Researcher: Which surface does this 91-residue minibinder cover on its target, a leucine-rich repeat domain-containing protein from a Candidatus Lokiarchaeota archaeon?

The target, possibly a single domain, is: MSDIKFVEYKGVKYKILSDPDHMDFLNLSGLDIEDITDVKNLEKVKNLKSLILKDNRITKIAGLGNLMDLEYLILNGNNIRKIEGLDKLKS

The starting binder is: MELEDFISSKKGDKIVFILIDDETKNILFIYFDKKNNGKLKYYDKYGNLLYEANAKDDKEFKEILEKFIEKFKEYLPEEFIEKIREFRKKL

Backbone model:
Amino acid sequence: MSDIKFVEYKGVKYKILSDPDHMDFLNLSGLDIEDITDVKNLEKVKNLKSLILKDNRITKIAGLGNLMDLEYLILNGNNIRKIEGLDKLKS
Amino acid sequence: MELEDFISSKKGDKIVFILIDDETKNILFIYFDKKNNGKLKYYDKYGNLLYEANAKDDKEFKEILEKFIEKFKEYLPEEFIEKIREFRKKL
């Protein structure tokens, strides 16, 4: 219960990938995501270093404010027009 | 060039290289610590581990990179292979 092991989008579970050197990352590429907030449990993940959202349909970056440790956010292949909630990210 | 997203991070003696296959969204995680350790982990888009290898020194690490290429070359885009070999040259 102390760790979130996966997130869920449209009924499919996507595992948070851990590394002994604390390089936690999550691959959500190519899922036709339009709204990042539709990814269940993403807001509860606290130790995520890299979030890959390549090749989705995202137009607005929102719902990432709780990812305090995020260093890399991959968004190429989207239609980003608006960025919100990134003021807490270090990279 | 929409070839790939990769993250190359250097923190002290540690290098992390992440490469995503544009068609499958499979993800290759490569970790290298100049002192002792190299690891390669290859996951499908859901986060399931498809292949992993560890190396104890630079020589072994270069070998596991080539072994990975040889094992998967018929499934990997040529650009994916080129990026792995470019990374290998930097070691």

Modeller: It covers a row of strands and adjoining loops. The target offers hydrophobic side chains at L17, F25, I52, Y72 and I74, flanked by acidic D19 and D21 and by a loop carrying K54 and D55. Nothing here is measured in a lab: the structures and the effects of substitutions are all computed.

Researcher: How do F29H and Y43L affect the thermodynamic favourability of binding?

Modeller: It is predicted to be essentially unaffected. On binder strand 4, H29 keeps phenylalanine's packing against target F25 but loses target D19. On strand 5, L43 gives up target L17, which binder K41 now covers, perhaps compensating. Neither substitution is kept.

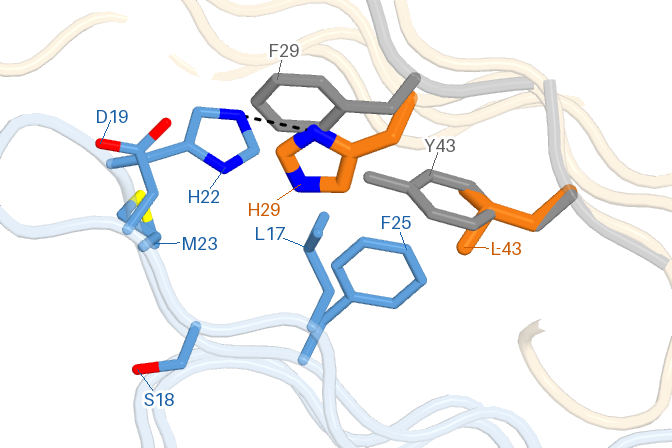
F29H and Y43L near target L17, D19 and F25, with old side chains gray, new ones orange and target residues blue. Dashes in these pictures mark polar contacts in a single prediction; only those that persist from model to model count as bonds in the text.

Researcher: Is the binder worse after L3I and K39R?

Modeller: No, it is predicted to bind better, and this becomes the working design. Binder position 3, on strand 1, has no steady target contact either way. On strand 5, K39 forms a salt bridge with target D19, whereas R39 bridges both D19 and D21. Arginine's broad charged group can span two carboxylates, which probably explains the gain.

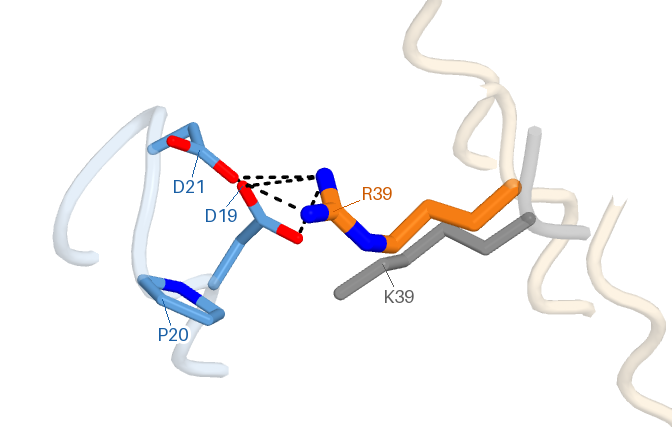
K39R beside target D19, P20 and D21.

Researcher: Where does the mutant with K11R and R39H stand?

Modeller: Behind the working design in predicted binding. On binder strand 2, R11 loses lysine's salt bridge to target E71. H39, shorter and mostly neutral, trades two salt bridges for a hydrogen bond to target D19. Binder S9 also loses its hydrogen bond to target Y72, so several losses may contribute.

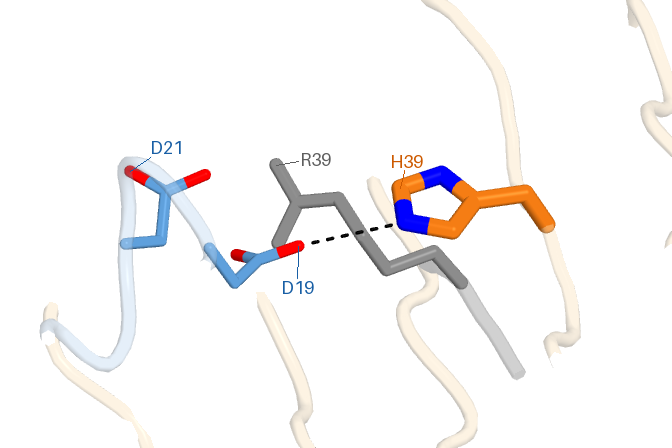
R39H beside target D19 and D21.

Researcher: Briefly, what do I20V and Y46V do to binding?

Modeller: No appreciable effect is predicted, so the working design stays. On binder strand 3, V20 only grazes target I52, where isoleucine packs. In a binder loop, V46 loses target V12 but keeps target Y14 and the backbone hydrogen bond to target K15, which needs no particular side chain.

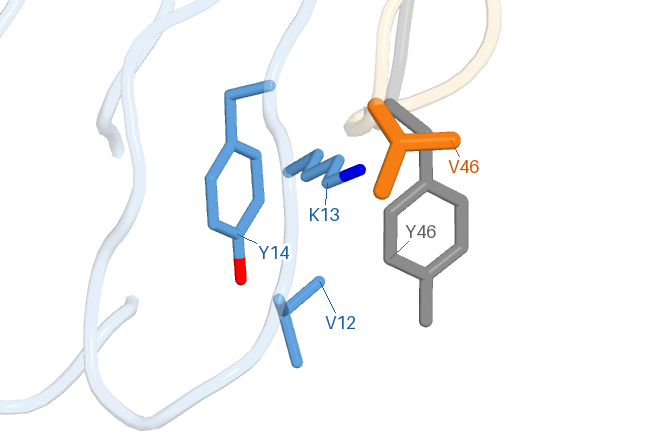
Y46V near target V12, K13 and Y14.

Researcher: In deciding what to keep, should we expect worse binding from E2K with Y46V?

Modeller: No, about the same is expected, and neither is carried forward. The charge reversal on binder strand 1 takes position 2 from no steady contact to brushing target L73. V46 again holds target Y14 and K15, suggesting that the tyrosine ring is dispensable.

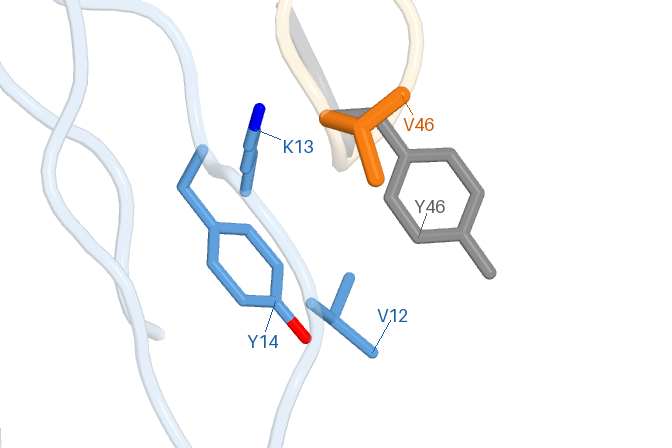
Y46V with target V12, K13 and Y14.

Researcher: How does the favourability of binding change with I3V and R39Q?

Modeller: It is predicted to go down. V3 gains only a faint touch on target K54. Neutral Q39 merely skirts target D19 and P20, and the missing salt bridges are the likeliest cause. Binder Y31 gains a hydrogen bond to target D21, but binder V16 and F29 leave target H22.

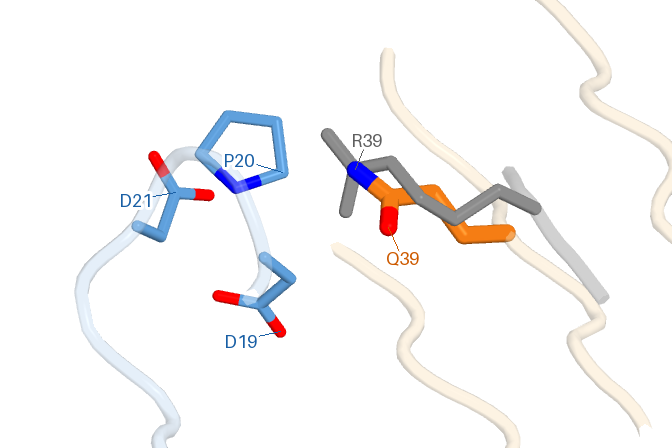
R39Q beside target D19, P20 and D21.

Researcher: Is the binder worse after K25N and K41V?

Modeller: Yes, it is predicted to bind far worse, and it cannot be placed reliably on the target. In the working design, K25 on strand 4 makes a backbone hydrogen bond to target N27, lies against target S29 and G30, and pairs with target D55. K41, on strand 5, only grazes target S18 and D19. Losing K25's reach and charge is a plausible cause, though neither substitution is isolated.

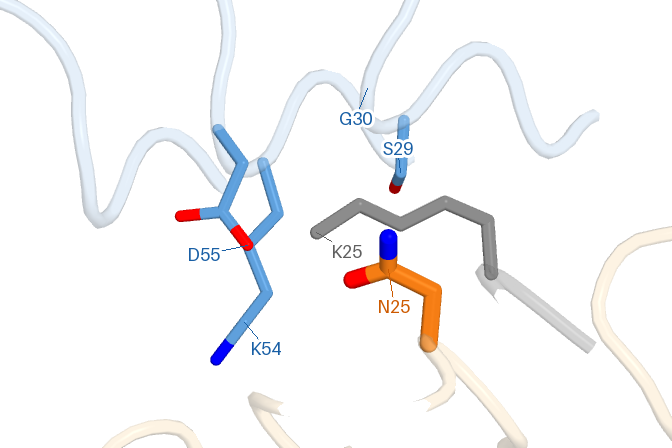
K25N near target S29, G30, K54 and D55.

Researcher: Where do Y31L and N36S leave the binder?

Modeller: Level with the working design in the predictions, so they are set aside. On binder strand 4, leucine rests against target D21 as tyrosine does, while position 36 on strand 5 stays out of contact. Binder K14 gains a salt bridge to target D21, perhaps offsetting the lost hydrogen bond between binder S9 and target Y72.

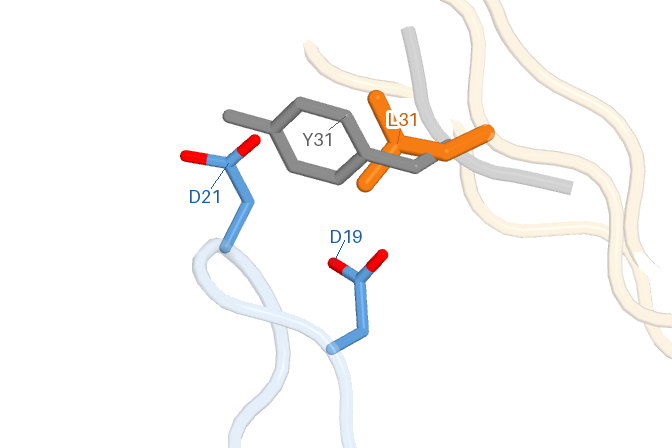
Y31L beside target D19 and D21.

Researcher: In short, what about K41D and K45E?

Modeller: They greatly impair predicted binding, leaving no dependable pose. Both binder lysines make only glancing contacts, K41 with target S18 and D19, and loop residue K45 with target Y14 and N27. Those contacts hardly explain the loss, but two new acids may be repelled by the target's acidic patch.

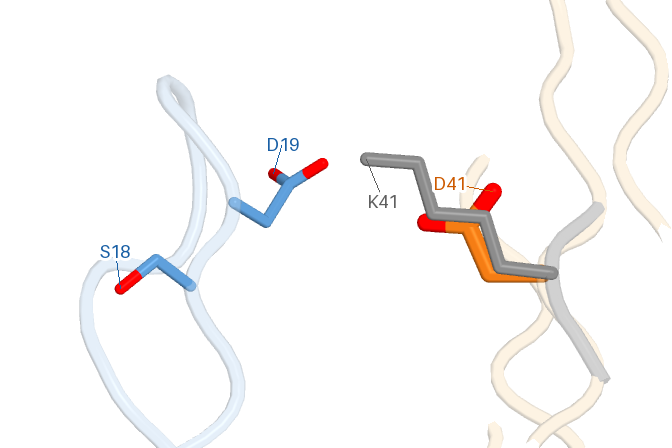
K41D laid onto the earlier design's pose, near target S18 and D19.

Researcher: Should the mutant with F6N and S9D bind worse than the working design?

Modeller: No, it is expected to bind about the same, and it is not kept. Binder loop position 6 just brushes target I74 either way. On strand 2, D9 preserves serine's packing and hydrogen bond with target Y72, presumably because aspartate also offers an accepting oxygen.

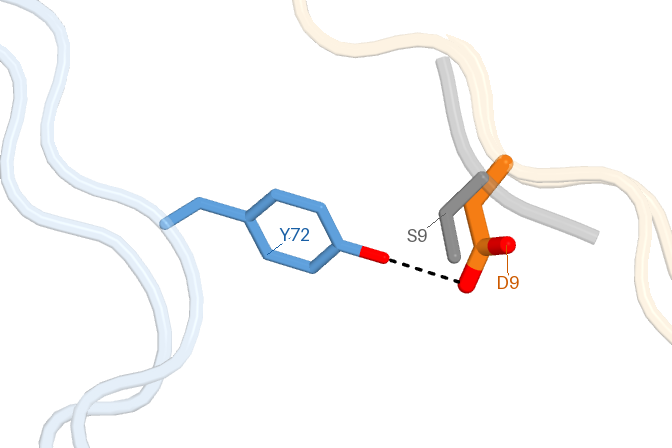
S9D beside target Y72.

Researcher: How do K11N, I27G and F29L affect the favourability of binding?

Modeller: The computed favourability falls. N11 loses the salt bridge to target E71. On binder strand 4, I27 packs against target F25 and N27, and F29 against target D19, H22 and F25, but neither replacement makes steady contact. Uncovering the target's F25 ring probably contributes.

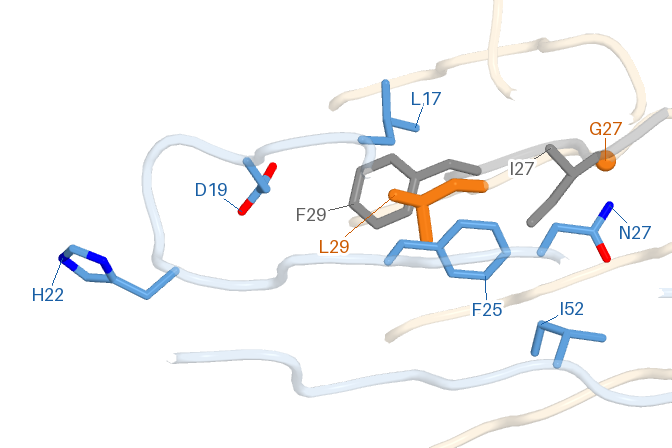
I27G and F29L near target D19, H22, F25 and N27.

Researcher: Do D5M and G47Y make a worse binder?

Modeller: Yes, far worse by prediction, with no trustworthy placement. Both sit in binder loops. Methionine cannot reproduce D5's salt bridge to target K54. G47 lies close to target K15 and L17, where tyrosine might crowd the interface or strain the turn. Either could be responsible.

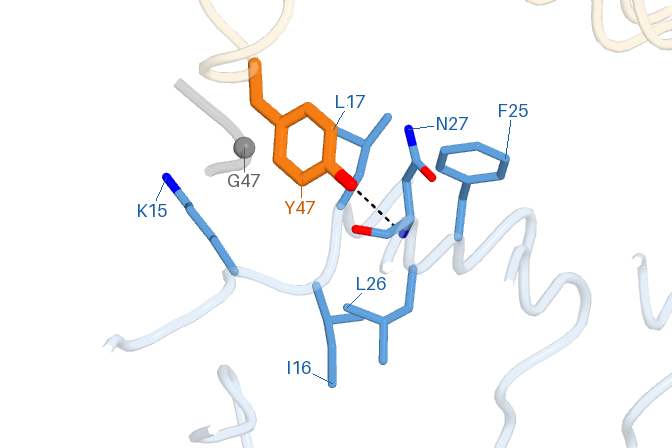
G47Y near target K15, L17, F25 and N27.

Researcher: Where does the mutant with I7V, I18K and R39Y stand?

Modeller: It is predicted to fall behind the working design. On binder strand 2, V7 keeps target Y72 but loses target I74. On strand 3, K18 turns faint contacts into packing against target F25 and a hydrogen bond to target S50. Y39 scarcely reaches target D19, and packing against target H22 is lost. As with histidine and glutamine, losing arginine's salt bridges is a likely cost.

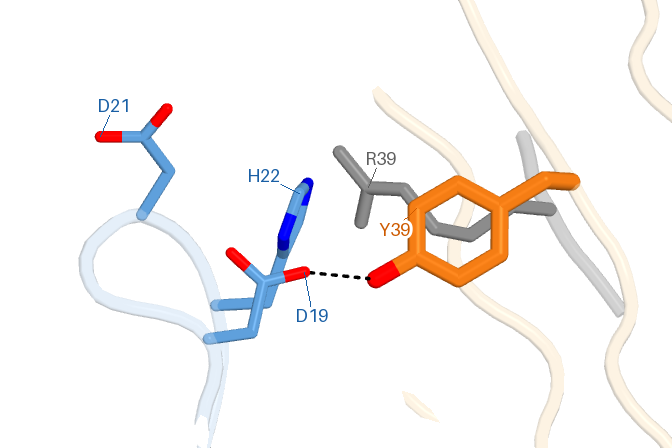
R39Y beside target D19, D21 and H22.

Researcher: Briefly, E4T and I27K?

Modeller: They severely impair modelled binding, and no clear pose emerges. E4, on binder strand 1, only skims target I74 and N76. I27K puts a charge where isoleucine packs against target F25, so the cost of burying that charge is the more natural suspect.

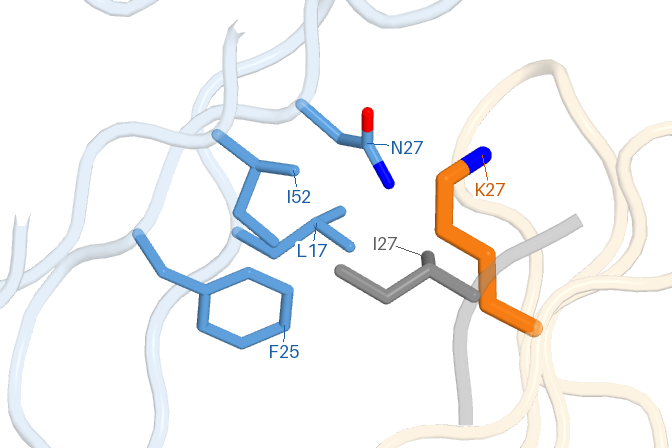
I27K among target L17, F25, N27 and I52.

Researcher: Should we expect worse binding from R39M with K45D?

Modeller: Yes, far worse is expected, with the binder's position left uncertain. Methionine has length but no charge for target D19 and D21. K45D again puts an acid where lysine grazes target Y14 and N27. The combined loss of positive charge may be what matters.

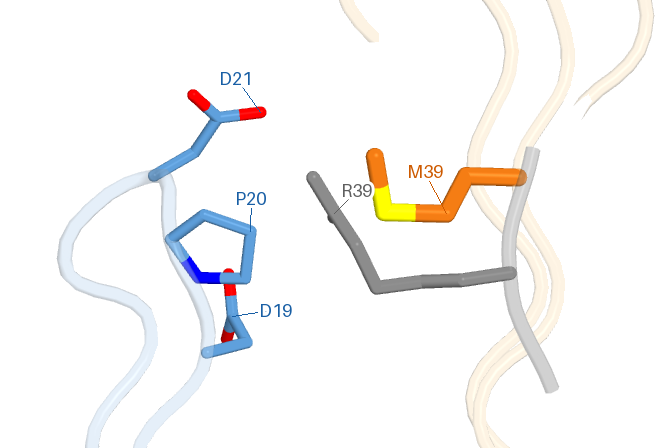
R39M beside target D19, P20 and D21.

Researcher: What happens to the favourability of binding with I7N and Y43M?

Modeller: It is predicted to drop. Polar N7 loses isoleucine's packing against target Y72 and I74, while M43 still meets target L17. Elsewhere, binder I27 shifts from target F25 to I52, and binder F29 from target D19 and H22 to M23. Both the lost hydrophobic contact and this rearrangement could contribute.

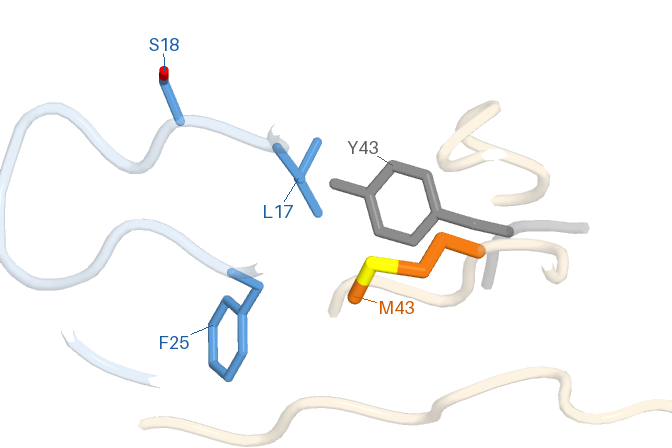
Y43M near target L17, S18 and F25.

Researcher: Is the binder worse after K25I and N48Q?

Modeller: Yes, predicted binding is far worse, with no settled pose. Isoleucine cannot replace K25's salt bridge to target D55, and the longer glutamine may disturb the hydrogen bond from binder loop residue N48 to target K15. Both mutants lacking K25 fare very poorly, which implicates it without proving its role.

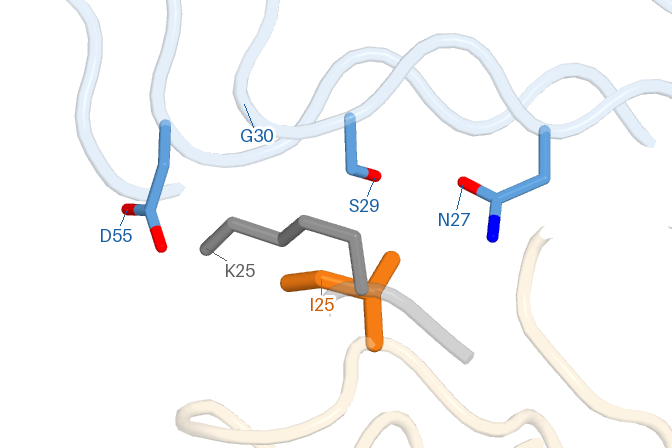
K25I near target N27, S29, G30 and D55.

Researcher: Where do E4V and S9R put the binder?

Modeller: Ahead in predicted binding, making this the working design. Where E4 only skims the target, V4 forms a backbone hydrogen bond with target L73, and binder M1 settles against target L70, E71 and L73. Valine favours strands and may help this segment pair with the target's edge. R9 keeps packing against target Y72 without serine's hydrogen bond, and its share of the gain is unknown.

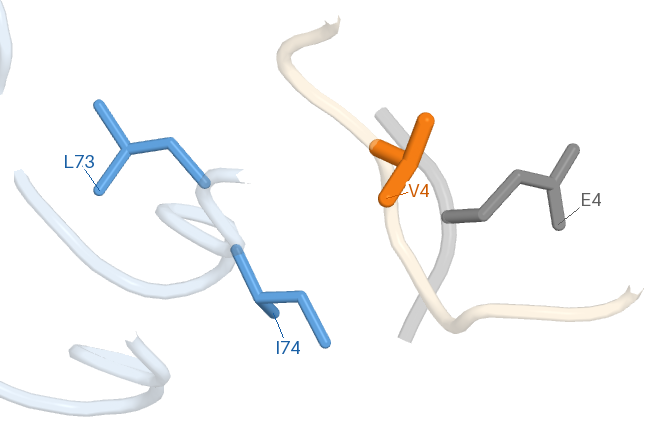
E4V near target L73 and I74, with the old binder laid onto the new pose.

Researcher: In brief, what do I7V, I20V and Y46V do?

Modeller: They greatly improve predicted binding, and all are kept. V7 retains target Y72 but releases I74, V20 moves from target I52 to K54, and V46 holds target Y14 and K15 without V12. Elsewhere, binder K11 gains a salt bridge to target E71, binder I27 reaches target I52, and binder R39 meets target P20. Smaller side chains may let the binder seat more closely. Each substitution also appears in earlier mutants that bring no gain, so the benefit seems to depend on the combination or on the E4V and S9R background.

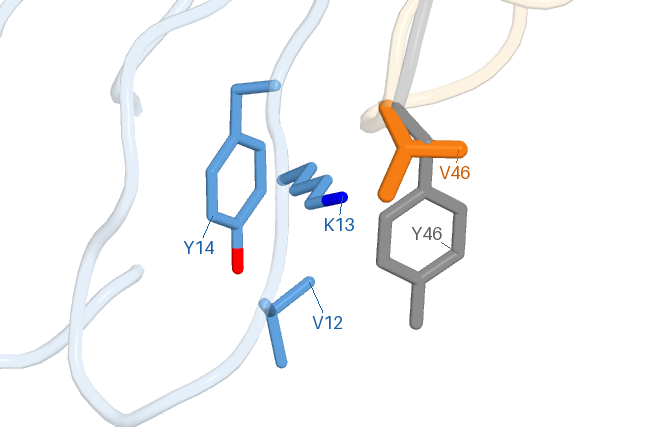
Y46V beside target V12, K13 and Y14.

Researcher: Which design is best overall?

Modeller: That one, carrying L3I, E4V, I7V, S9R, I20V, K39R and Y46V. It has a confidently modelled interface and is predicted to bind far better than the start.

Its sequence is: MEIVDFVSRKKGDKIVFILVDDETKNILFIYFDKKNNGRLKYYDKVGNLLYEANAKDDKEFKEILEKFIEKFKEYLPEEFIEKIREFRKKL

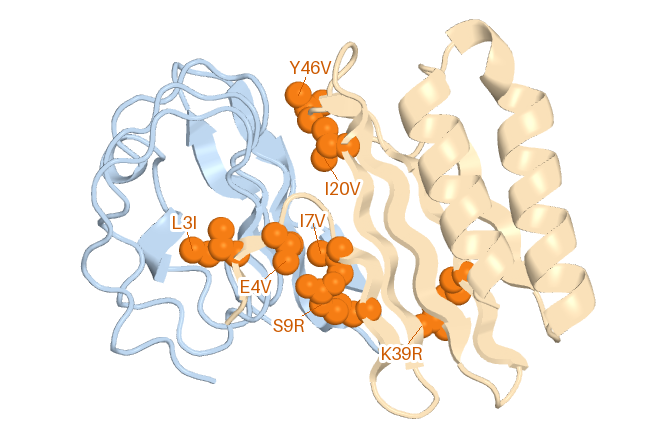
The whole final complex, with the target pale blue, the binder pale orange and side chains that differ from the start as orange spheres.

Researcher: What does this target want from a binder?

Modeller: The predictions favour a hydrophobic centre bordered by matched charges. Binder I27, F29 and Y43 cover target F25 and its neighbours, although histidine at 29 with leucine at 43 is tolerated. Around them, the favoured residues are arginine at 39 for target D19 and D21 and lysine at 25 for target D55, with binder K11 and D22 pairing with target E71 and K54.

At the edges they favour backbone pairing. Binder E2 and V4 bond along target E71 and L73, with hydrophobic M1 and I3 packing alongside, while binder V46 bonds to target K15. Compact valines at 7, 20 and 46 do well together in that setting.

They disfavour removing the positive charge at binder 25 or 39, glycine or lysine at 27, asparagine at 7, acids at 41 and 45, and D5M with G47Y. Each warning comes from mutants with several substitutions, so blame on any single position remains an inference.